# Fitting an antibody to a nucleoid-associated protein

The surface our antibody covers runs along a helix, onto neighbouring strands and across to a second helix. It belongs to our target, the bacterial nucleoid-associated protein A2V71_04020. Every structure and outcome we discuss is computed, and none has been measured.

Here is the target: MFDKAKQLYGLQKKARAIQKELKETEVEAKAANGLVSVVFNGEQHIQEVLIDESLLKPENKRDLEKALQQCVAEAISRVQAIASEKMKAIAGDLNIPGM

And here is the starting antibody Fv, our first lead: VH: QVQLPESGPRLVKPSETLSLTCSVSGESRGRRRILITWIRQHPGKGLEWIGNIRYNGDTDYSPSLKTRLTISIDTSKNQFYLRLNSATAADTAVYYCARFMVYYYGGIYILVSLDVWGQGTTVTVSS VL: DIVMTQSPLSLPVTPGEPASISCRSSQSLLSFFGLYRLDWYLQKPGQSPQLLIYLASKRLSGVPDRFSGSGSGTYFTLKISRVEAEDVGVYYCMQSLEDPPTFGQGTKVEIK

Computed backbone of the complex, before any changes:
Amino acid sequence: MFDKAKQLYGLQKKARAIQKELKETEVEAKAANGLVSVVFNGEQHIQEVLIDESLLKPENKRDLEKALQQCVAEAISRVQAIASEKMKAIAGDLNIPGM
Amino acid sequence: QVQLPESGPRLVKPSETLSLTCSVSGESRGRRRILITWIRQHPGKGLEWIGNIRYNGDTDYSPSLKTRLTISIDTSKNQFYLRLNSATAADTAVYYCARFMVYYYGGIYILVSLDVWGQGTTVTVSS
Amino acid sequence: DIVMTQSPLSLPVTPGEPASISCRSSQSLLSFFGLYRLDWYLQKPGQSPQLLIYLASKRLSGVPDRFSGSGSGTYFTLKISRVEAEDVGVYYCMQSLEDPPTFGQGTKVEIK
């Protein structure tokens, strides 16, 4: 019998459990001395954008835009790095030869 | 300081709906990090998870109760509700609400472990 | 469902002596992030459960350092280095790796 069917079933079960963990995981990035923050979950879904009211003035527009760009870029980078690292570990555990 | 008092009728007749409220106060963290969990304890027995709800309304239910169970939230009141339809004597228990705490690990936040519990409310299902 | 089995179910103790409770899971509790999702709770008589140990070995702030947790894989231990009278109650382990979260049967600790 083809043991790959058992191995594939085990991978699907692990993948479902991992997806749930990622959904419940959050990454928070901050900028502007903590006055701006963005939260993503492990599935790369944005969960929250927080902006301190002191920044909600026209003279802060450019600073706010820069802080948001920095927060989003950092949060996405961290979520992708975590997902990539853990997916490599799963692939190694399955001992898939070659490519 | 966070508190999670439970409230609701202490006596429920068979086939009727068991309805409970968990009132959350003193929470200083952002609302999206709130994950409220309902747990029950049958007389002289251990603990049984019923289900949970996030502040955005997402729920997870115990498979054994799923067909009778509704967990919901009223964000304007910071209240979380448990409804269990078609009650039977087997639903007699102390009902708790509890929250998961947030743990920072390796640049990420994860929800772990039930660090705050309500005082519990006893519900008896009998005629 | 992950089955959690505690031993012993009843543990009479003498104050001042050590105590140990074990918890065995039907499968590994190692999460994707490399953490063991195993908690220990104490339910004192007439009270709600309270968290003592989370992630197998981390003590919640305010919990006395006489409580310690250890273990990995499928076998975990809660130890009390010197039992005090206030430590009586029922101890539960709980896994939160997979839904539904499940509890052990409980270990009743009482002064003999």

Binder residues carry HC or LC, for heavy or light chain, and are numbered sequentially along each chain. Residues without that label belong to the target.

## Candidate 1

We swap HC arginine 33 to tyrosine, HC glycine 107 to asparagine and LC arginine 37 to glutamine. Originally, HC Arg33 forms salt bridges with Glu26 and Glu28, HC Gly107 makes a backbone hydrogen bond to Arg78, and LC Arg37 grazes Glu21.

After these swaps, we predict a large loss in affinity relative to the current lead. No reliable pose emerges, though removing two positive charges near glutamates is a plausible cause.

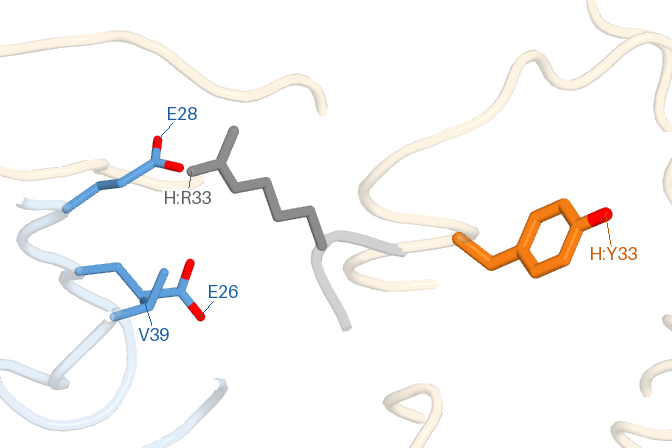
HC arginine 33 to tyrosine, overlaid on the earlier pose, with the old side chain gray, the new orange, and target Glu26, Glu28 and Val39 blue. Only one of the repeated predictions is pictured each time, with dashes for its possible hydrogen bonds; the text follows the consensus of the predictions, so the two can differ.

## Candidate 2

Next come HC arginine 32 to leucine, HC tyrosine 109 to valine and LC phenylalanine 32 to leucine. HC Arg32 pairs with Glu26 and Glu48, HC Tyr109 bonds backbone to backbone with Glu26, and LC Phe32 rests against Ile18, Leu22, Lys86 and Ile90.

Applied to the current lead, this set disfavors predicted binding. The pose is too uncertain for contacts to tell us why.

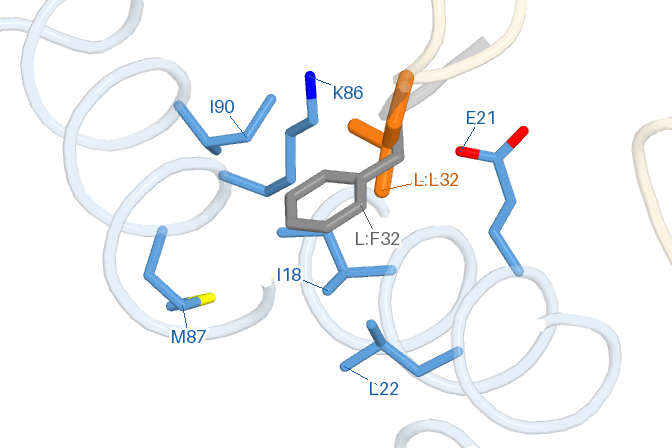
LC phenylalanine 32 to leucine, near Ile18, Leu22, Lys86 and Ile90.

## Candidate 3

Now we swap HC arginine 32 to isoleucine and HC tyrosine 109 to phenylalanine, again where both meet Glu26.

Here is the call: predicted binding is down. HC Phe109 keeps the backbone bond and leans on Glu28, while HC Ile32 only brushes Glu48. The lost salt bridges may be the cost.

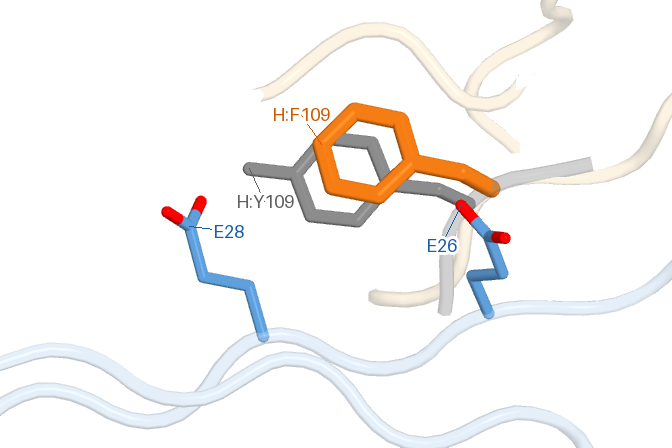
HC tyrosine 109 to phenylalanine, beside Glu26 and Glu28.

## Candidate 4

Take HC aspartate 58 to proline, LC phenylalanine 32 to tyrosine and LC aspartate 99 to valine. The old residues respectively graze Lys23, cover the patch around Ile18 and form a salt bridge with Lys20.

This binder is expected to stick about as well as the current lead, which we keep. LC Tyr32 packs less widely, and LC Val99 still lies against Lys20. New hydrogen bonds, including HC Arg54 to the Lys23 backbone, may offset the losses.

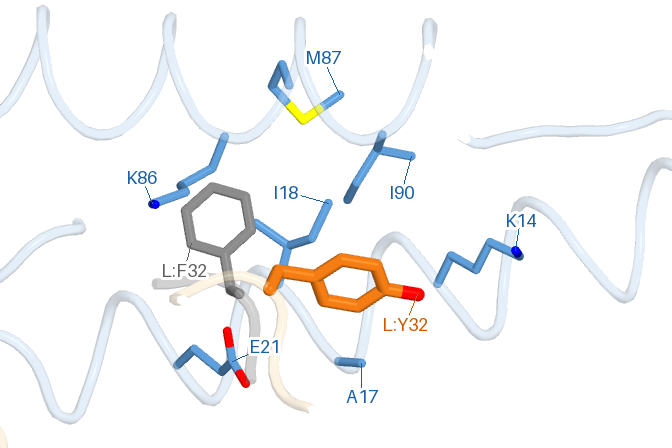
LC phenylalanine 32 to tyrosine, near Ile18, Glu21 and Lys86.

## Candidate 5

We try HC arginine 33 to glutamate and LC phenylalanine 32 to glutamine, changing a partner of Glu26 and Glu28 and the ring over Ile18 and Leu22.

Carrying these, the binder is predicted to be little different from the current lead, which stays. HC Glu33 hardly reaches Glu26, and LC Gln32 still touches Ile18. Perhaps new bonds from the second HC loop to Lys23, His45 and Ile46 compensate.

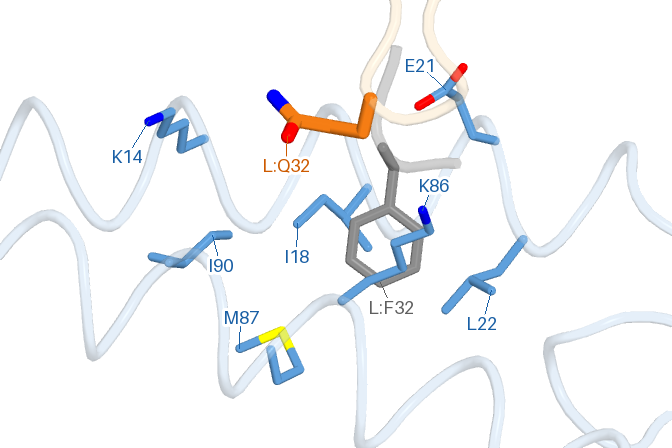
LC phenylalanine 32 to glutamine, near Ile18, Glu21, Leu22 and Lys86.

## Candidate 6

Here we swap LC serine 31 to glycine and LC aspartate 99 to tyrosine. The serine skims Glu21; the aspartate pairs with Lys20.

The model shows a gain in affinity, and both swaps enter the current lead. LC Gly31 still skims Glu21, while LC Tyr99 lies against Lys20 and Lys23. A ring can cover the greasy stems of lysines, which may help, but we cannot separate the two swaps.

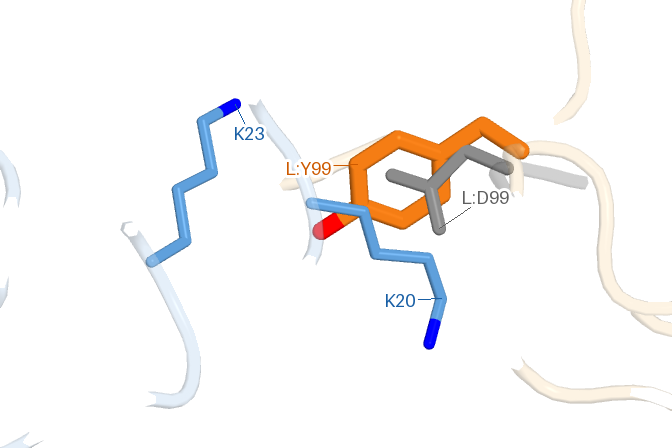
LC aspartate 99 to tyrosine, with the old binder overlaid on the new pose, beside Lys20 and Lys23.

## Candidate 7

Consider HC valine 102 to arginine, HC serine 113 to glycine and LC phenylalanine 33 to leucine. Neither HC residue has a lasting target contact, while LC Phe33 rests on Thr25 and Lys86.

Together, they favor predicted binding, and all three join the current lead. HC Arg102 forms a salt bridge with Glu26, HC Gly113 makes no stable contact, and LC Leu33 scarcely meets the target. The new charge pair is the likeliest contributor.

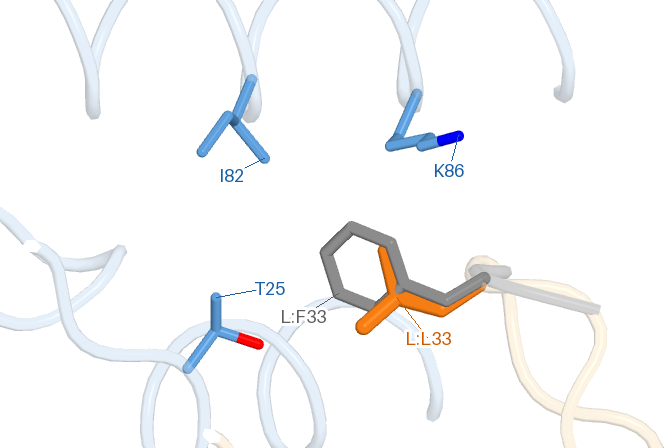
LC phenylalanine 33 to leucine, near Thr25, Ile82 and Lys86.

## Candidate 8

We swap HC tyrosine 109 to histidine and LC phenylalanine 32 to isoleucine. The tyrosine's backbone holds Glu26; the phenylalanine touches Ile18, Glu21, Leu22 and Lys86.

The computed call: binding is down. Most contacts survive, although LC Ile32 lacks the backbone bond to Lys86 and LC Leu97 leaves Glu21. These small changes offer no firm explanation.

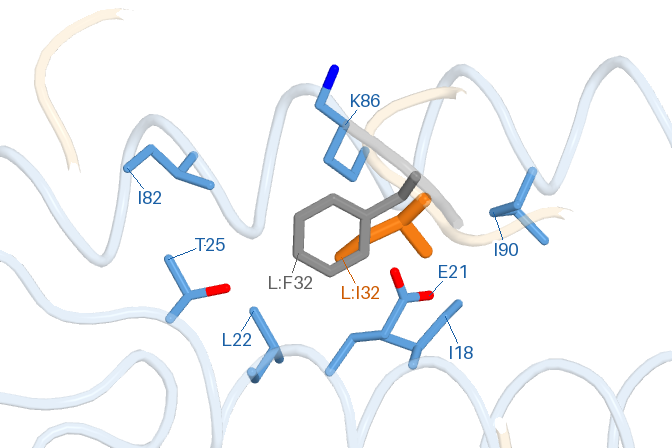
LC phenylalanine 32 to isoleucine, near Ile18, Glu21, Leu22 and Lys86.

## Candidate 9

Now come HC arginine 102 to glycine and LC phenylalanine 32 to tyrosine, at the Glu26 salt bridge and the Ile18 patch.

This binder is predicted to stick far worse than the current lead. LC Tyr32 packs well, but HC Gly102 loses Glu26, and HC Arg31 loses Glu28 and Glu48. Since the same tyrosine is tolerated in candidate 4, suspicion falls on the missing arginine.

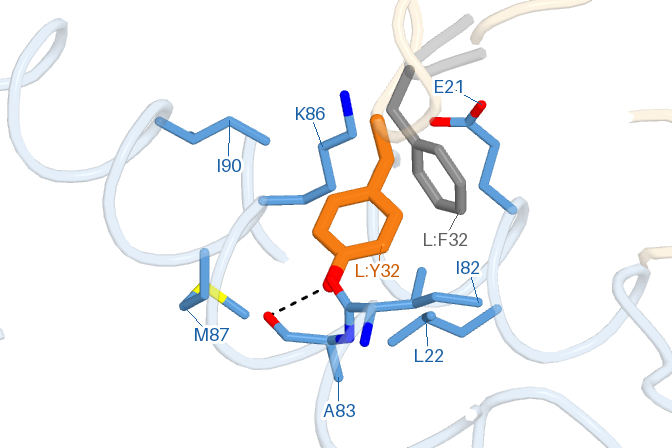
LC phenylalanine 32 to tyrosine, near Glu21, Leu22, Ile82 and Lys86.

## Candidate 10

Take HC arginine 33 to asparagine, HC isoleucine 110 to histidine and LC tyrosine 99 to aspartate. The arginine pairs with Glu26 and Glu48, the isoleucine touches Thr25, and the tyrosine covers Lys20.

Carrying these, the modelled binder is probably no different in strength, so the current lead stays. HC Asn33 hydrogen-bonds to both glutamates, and HC His110 makes only glancing contact. LC Asp99 regains the Lys20 salt bridge but sits near the like-charged Glu24. Gains and losses seem to cancel.

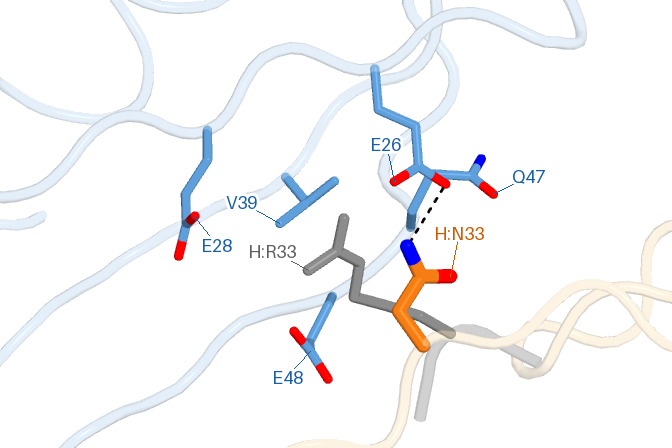
HC arginine 33 to asparagine, near Glu26, Glu28, Val39 and Glu48.

## Candidate 11

We try HC glycine 107 to glutamine, LC serine 96 to asparagine and LC leucine 97 to isoleucine. The first two make backbone bonds to Arg78 and Lys20, respectively; the third touches Glu21.

We predict parity in affinity and keep the current lead. Those contacts all persist, and LC Asn96 adds a bond to Lys20. Backbone contacts can often accommodate different side chains, which may explain the tolerance.

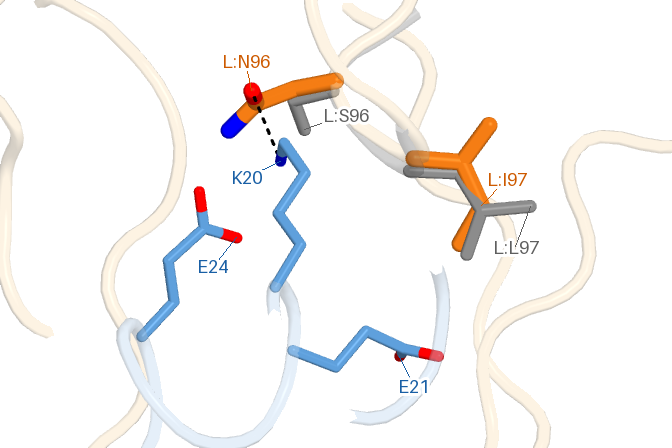
LC leucine 97 to isoleucine and LC serine 96 to asparagine, near Lys20, Glu21 and Glu24.

## Candidate 12

Next are HC arginine 102 to valine and LC tyrosine 99 to asparagine, the partners of Glu26 and Lys20.

Applied to the current lead, they strongly disfavor predicted binding. LC Asn99 stays against Lys20, but HC Val102 has no stable contact, and HC Arg31 again loses its salt bridges. HC Arg102 may help position that neighbouring loop.

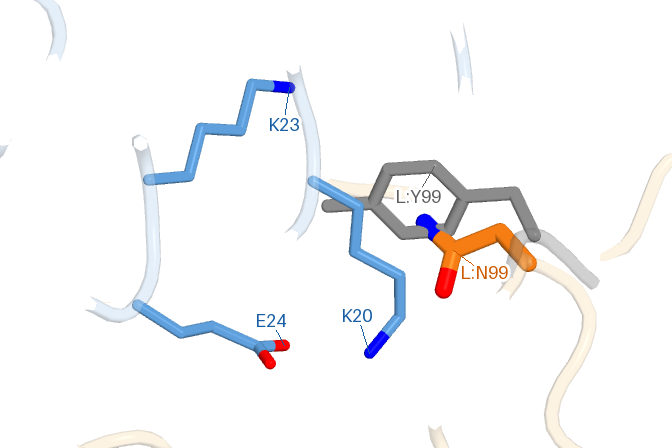
LC tyrosine 99 to asparagine, near Lys20, Lys23 and Glu24.

## Candidate 13

We swap HC arginine 31 to proline, HC arginine 102 to threonine and LC tyrosine 99 to aspartate. HC Arg31 pairs with Glu28 and Glu48, HC Arg102 with Glu26, and LC Tyr99 lies on Lys20.

The call: predicted binding is sharply down. Neither new HC residue holds the target. LC Asp99 bridges to Lys20, apparently too little to replace two arginines on the acidic strands.

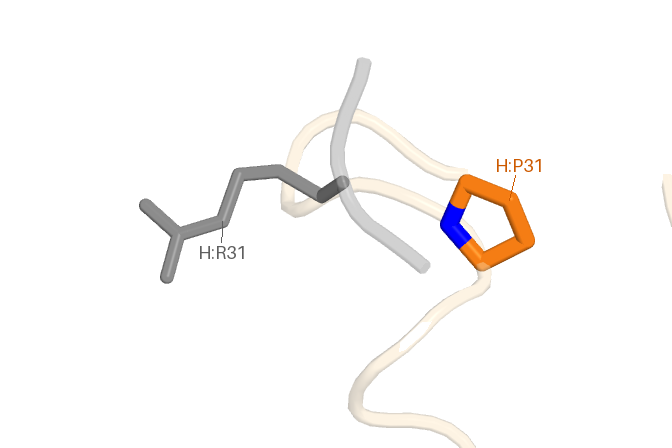
HC arginine 31 to proline, with the old binder overlaid on the new pose and no target residue near enough to draw.

## Candidate 14

Consider HC arginine 32 to histidine and HC isoleucine 110 to leucine. The arginine now holds Glu48 through a backbone bond, and the isoleucine touches Thr25.

This binder is expected to stick as well as the current lead, which remains. Both contacts survive. Unlike in the starting design, HC Arg32 has no salt bridge to lose, which probably makes it replaceable.

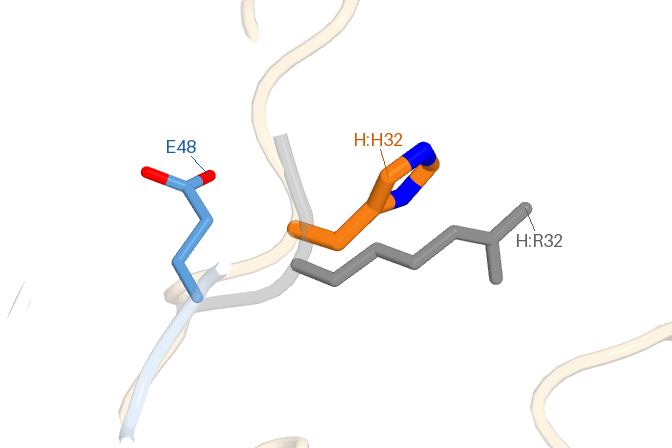
HC arginine 32 to histidine, beside Glu48.

## Candidate 15

Now we try HC aspartate 58 to glutamine and LC phenylalanine 32 to arginine. The aspartate hydrogen-bonds to His45; the ring spans Ile18, Glu21, Leu22 and Lys86.

Carrying these, the binder is predicted to be weaker than the current lead. HC Gln58 keeps His45, but LC Arg32 gives up Leu22 and Lys86. A positive charge may sit poorly on a greasy patch bordered by lysine.

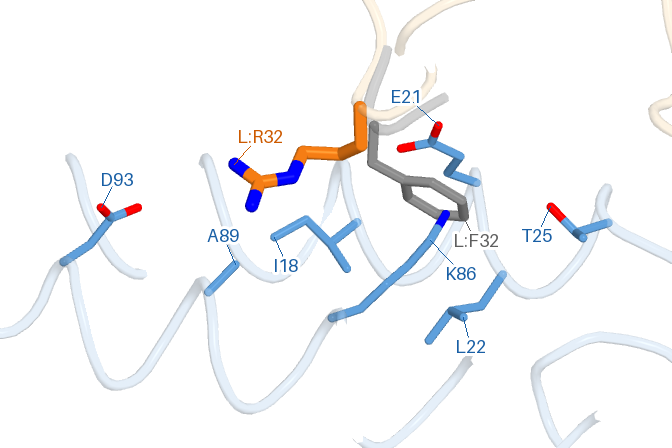
LC phenylalanine 32 to arginine, near Ile18, Glu21, Leu22 and Lys86.

## Candidate 16

We swap HC leucine 111 to isoleucine and LC leucine 33 to phenylalanine. The first packs against Glu24 and bonds to its backbone; the second only brushes Glu21 and Lys86.

We predict a gain in affinity, and both enter the current lead. HC Ile111 keeps its hold on Glu24, while LC Phe33 covers Thr25 and Lys86, as HC Ile108 and HC Ile110 leave Thr25. The ring may fill this space better, though isoleucine could also steady its own loop.

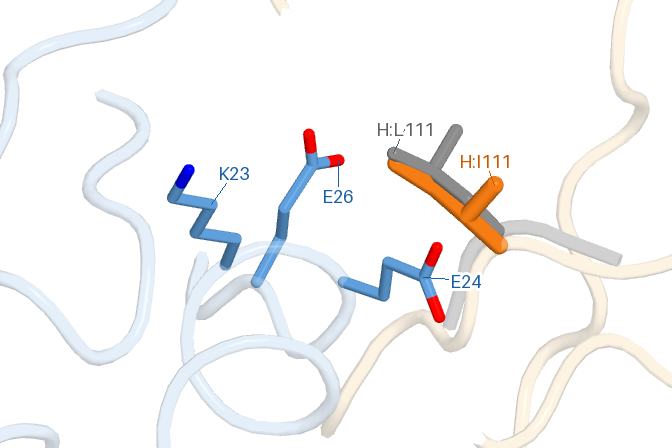
HC leucine 111 to isoleucine, near Lys23, Glu24 and Glu26.

## Candidate 17

Take HC arginine 54 to histidine and LC phenylalanine 32 to lysine. The arginine pairs with Glu26 and bonds to the Lys23 backbone; the ring covers Ile18 and Leu22.

Together, they strongly disfavor predicted binding. HC His54 merely rests on Lys23, and LC Lys32 leaves both hydrophobic partners. Either loss could matter, since the swaps weaken separate parts of the interface.

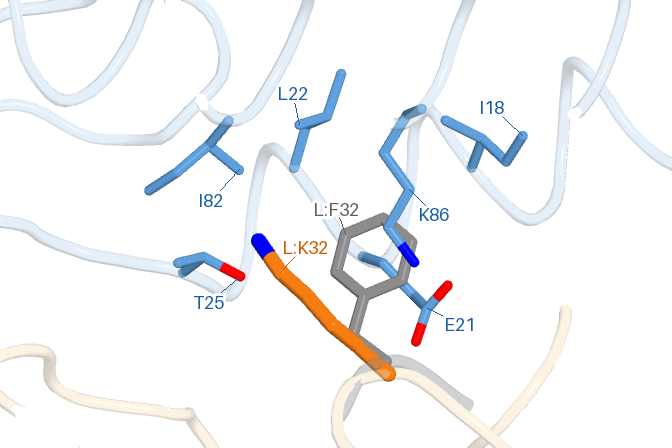
LC phenylalanine 32 to lysine, near Ile18, Glu21, Leu22 and Lys86.

## What this target wants

Our best design is candidate 16: VH: QVQLPESGPRLVKPSETLSLTCSVSGESRGRRRILITWIRQHPGKGLEWIGNIRYNGDTDYSPSLKTRLTISIDTSKNQFYLRLNSATAADTAVYYCARFMRYYYGGIYIIVGLDVWGQGTTVTVSS VL: DIVMTQSPLSLPVTPGEPASISCRSSQSLLGFFGLYRLDWYLQKPGQSPQLLIYLASKRLSGVPDRFSGSGSGTYFTLKISRVEAEDVGVYYCMQSLEYPPTFGQGTKVEIK

It has a confidently modelled interface and is predicted to bind far better than the start. It carries HC Arg102, HC Ile111, HC Gly113, LC Gly31 and LC Tyr99, with LC Phe33 restored.

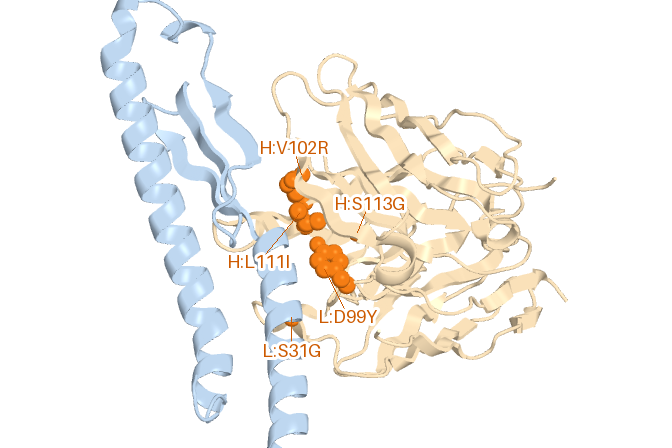
The final complex, with the target pale blue, the binder pale orange and side chains that differ from the start as orange spheres.

The predictions favor long, positive side chains facing Glu26, Glu28 and Glu48. HC Arg102 has the strongest case, since every candidate that removes it falls sharply, though always alongside other swaps. HC Arg31 and HC Arg54 also look worth keeping, while HC positions 32 and 33 can tolerate some substitution.

On the helices, they favor aromatic rings: LC Phe32 over Ile18 and Leu22, LC Phe33 over Thr25 and Lys86, and, less strictly, LC Tyr99 on Lys20. Between these regions, HC Tyr109 and HC Ile111 make backbone bonds to Glu26 and Glu24.

Finally, the predictions argue against stripping the charge from HC position 102 and, more tentatively, against replacing HC Tyr109 or putting a positive or aliphatic side chain at LC position 32.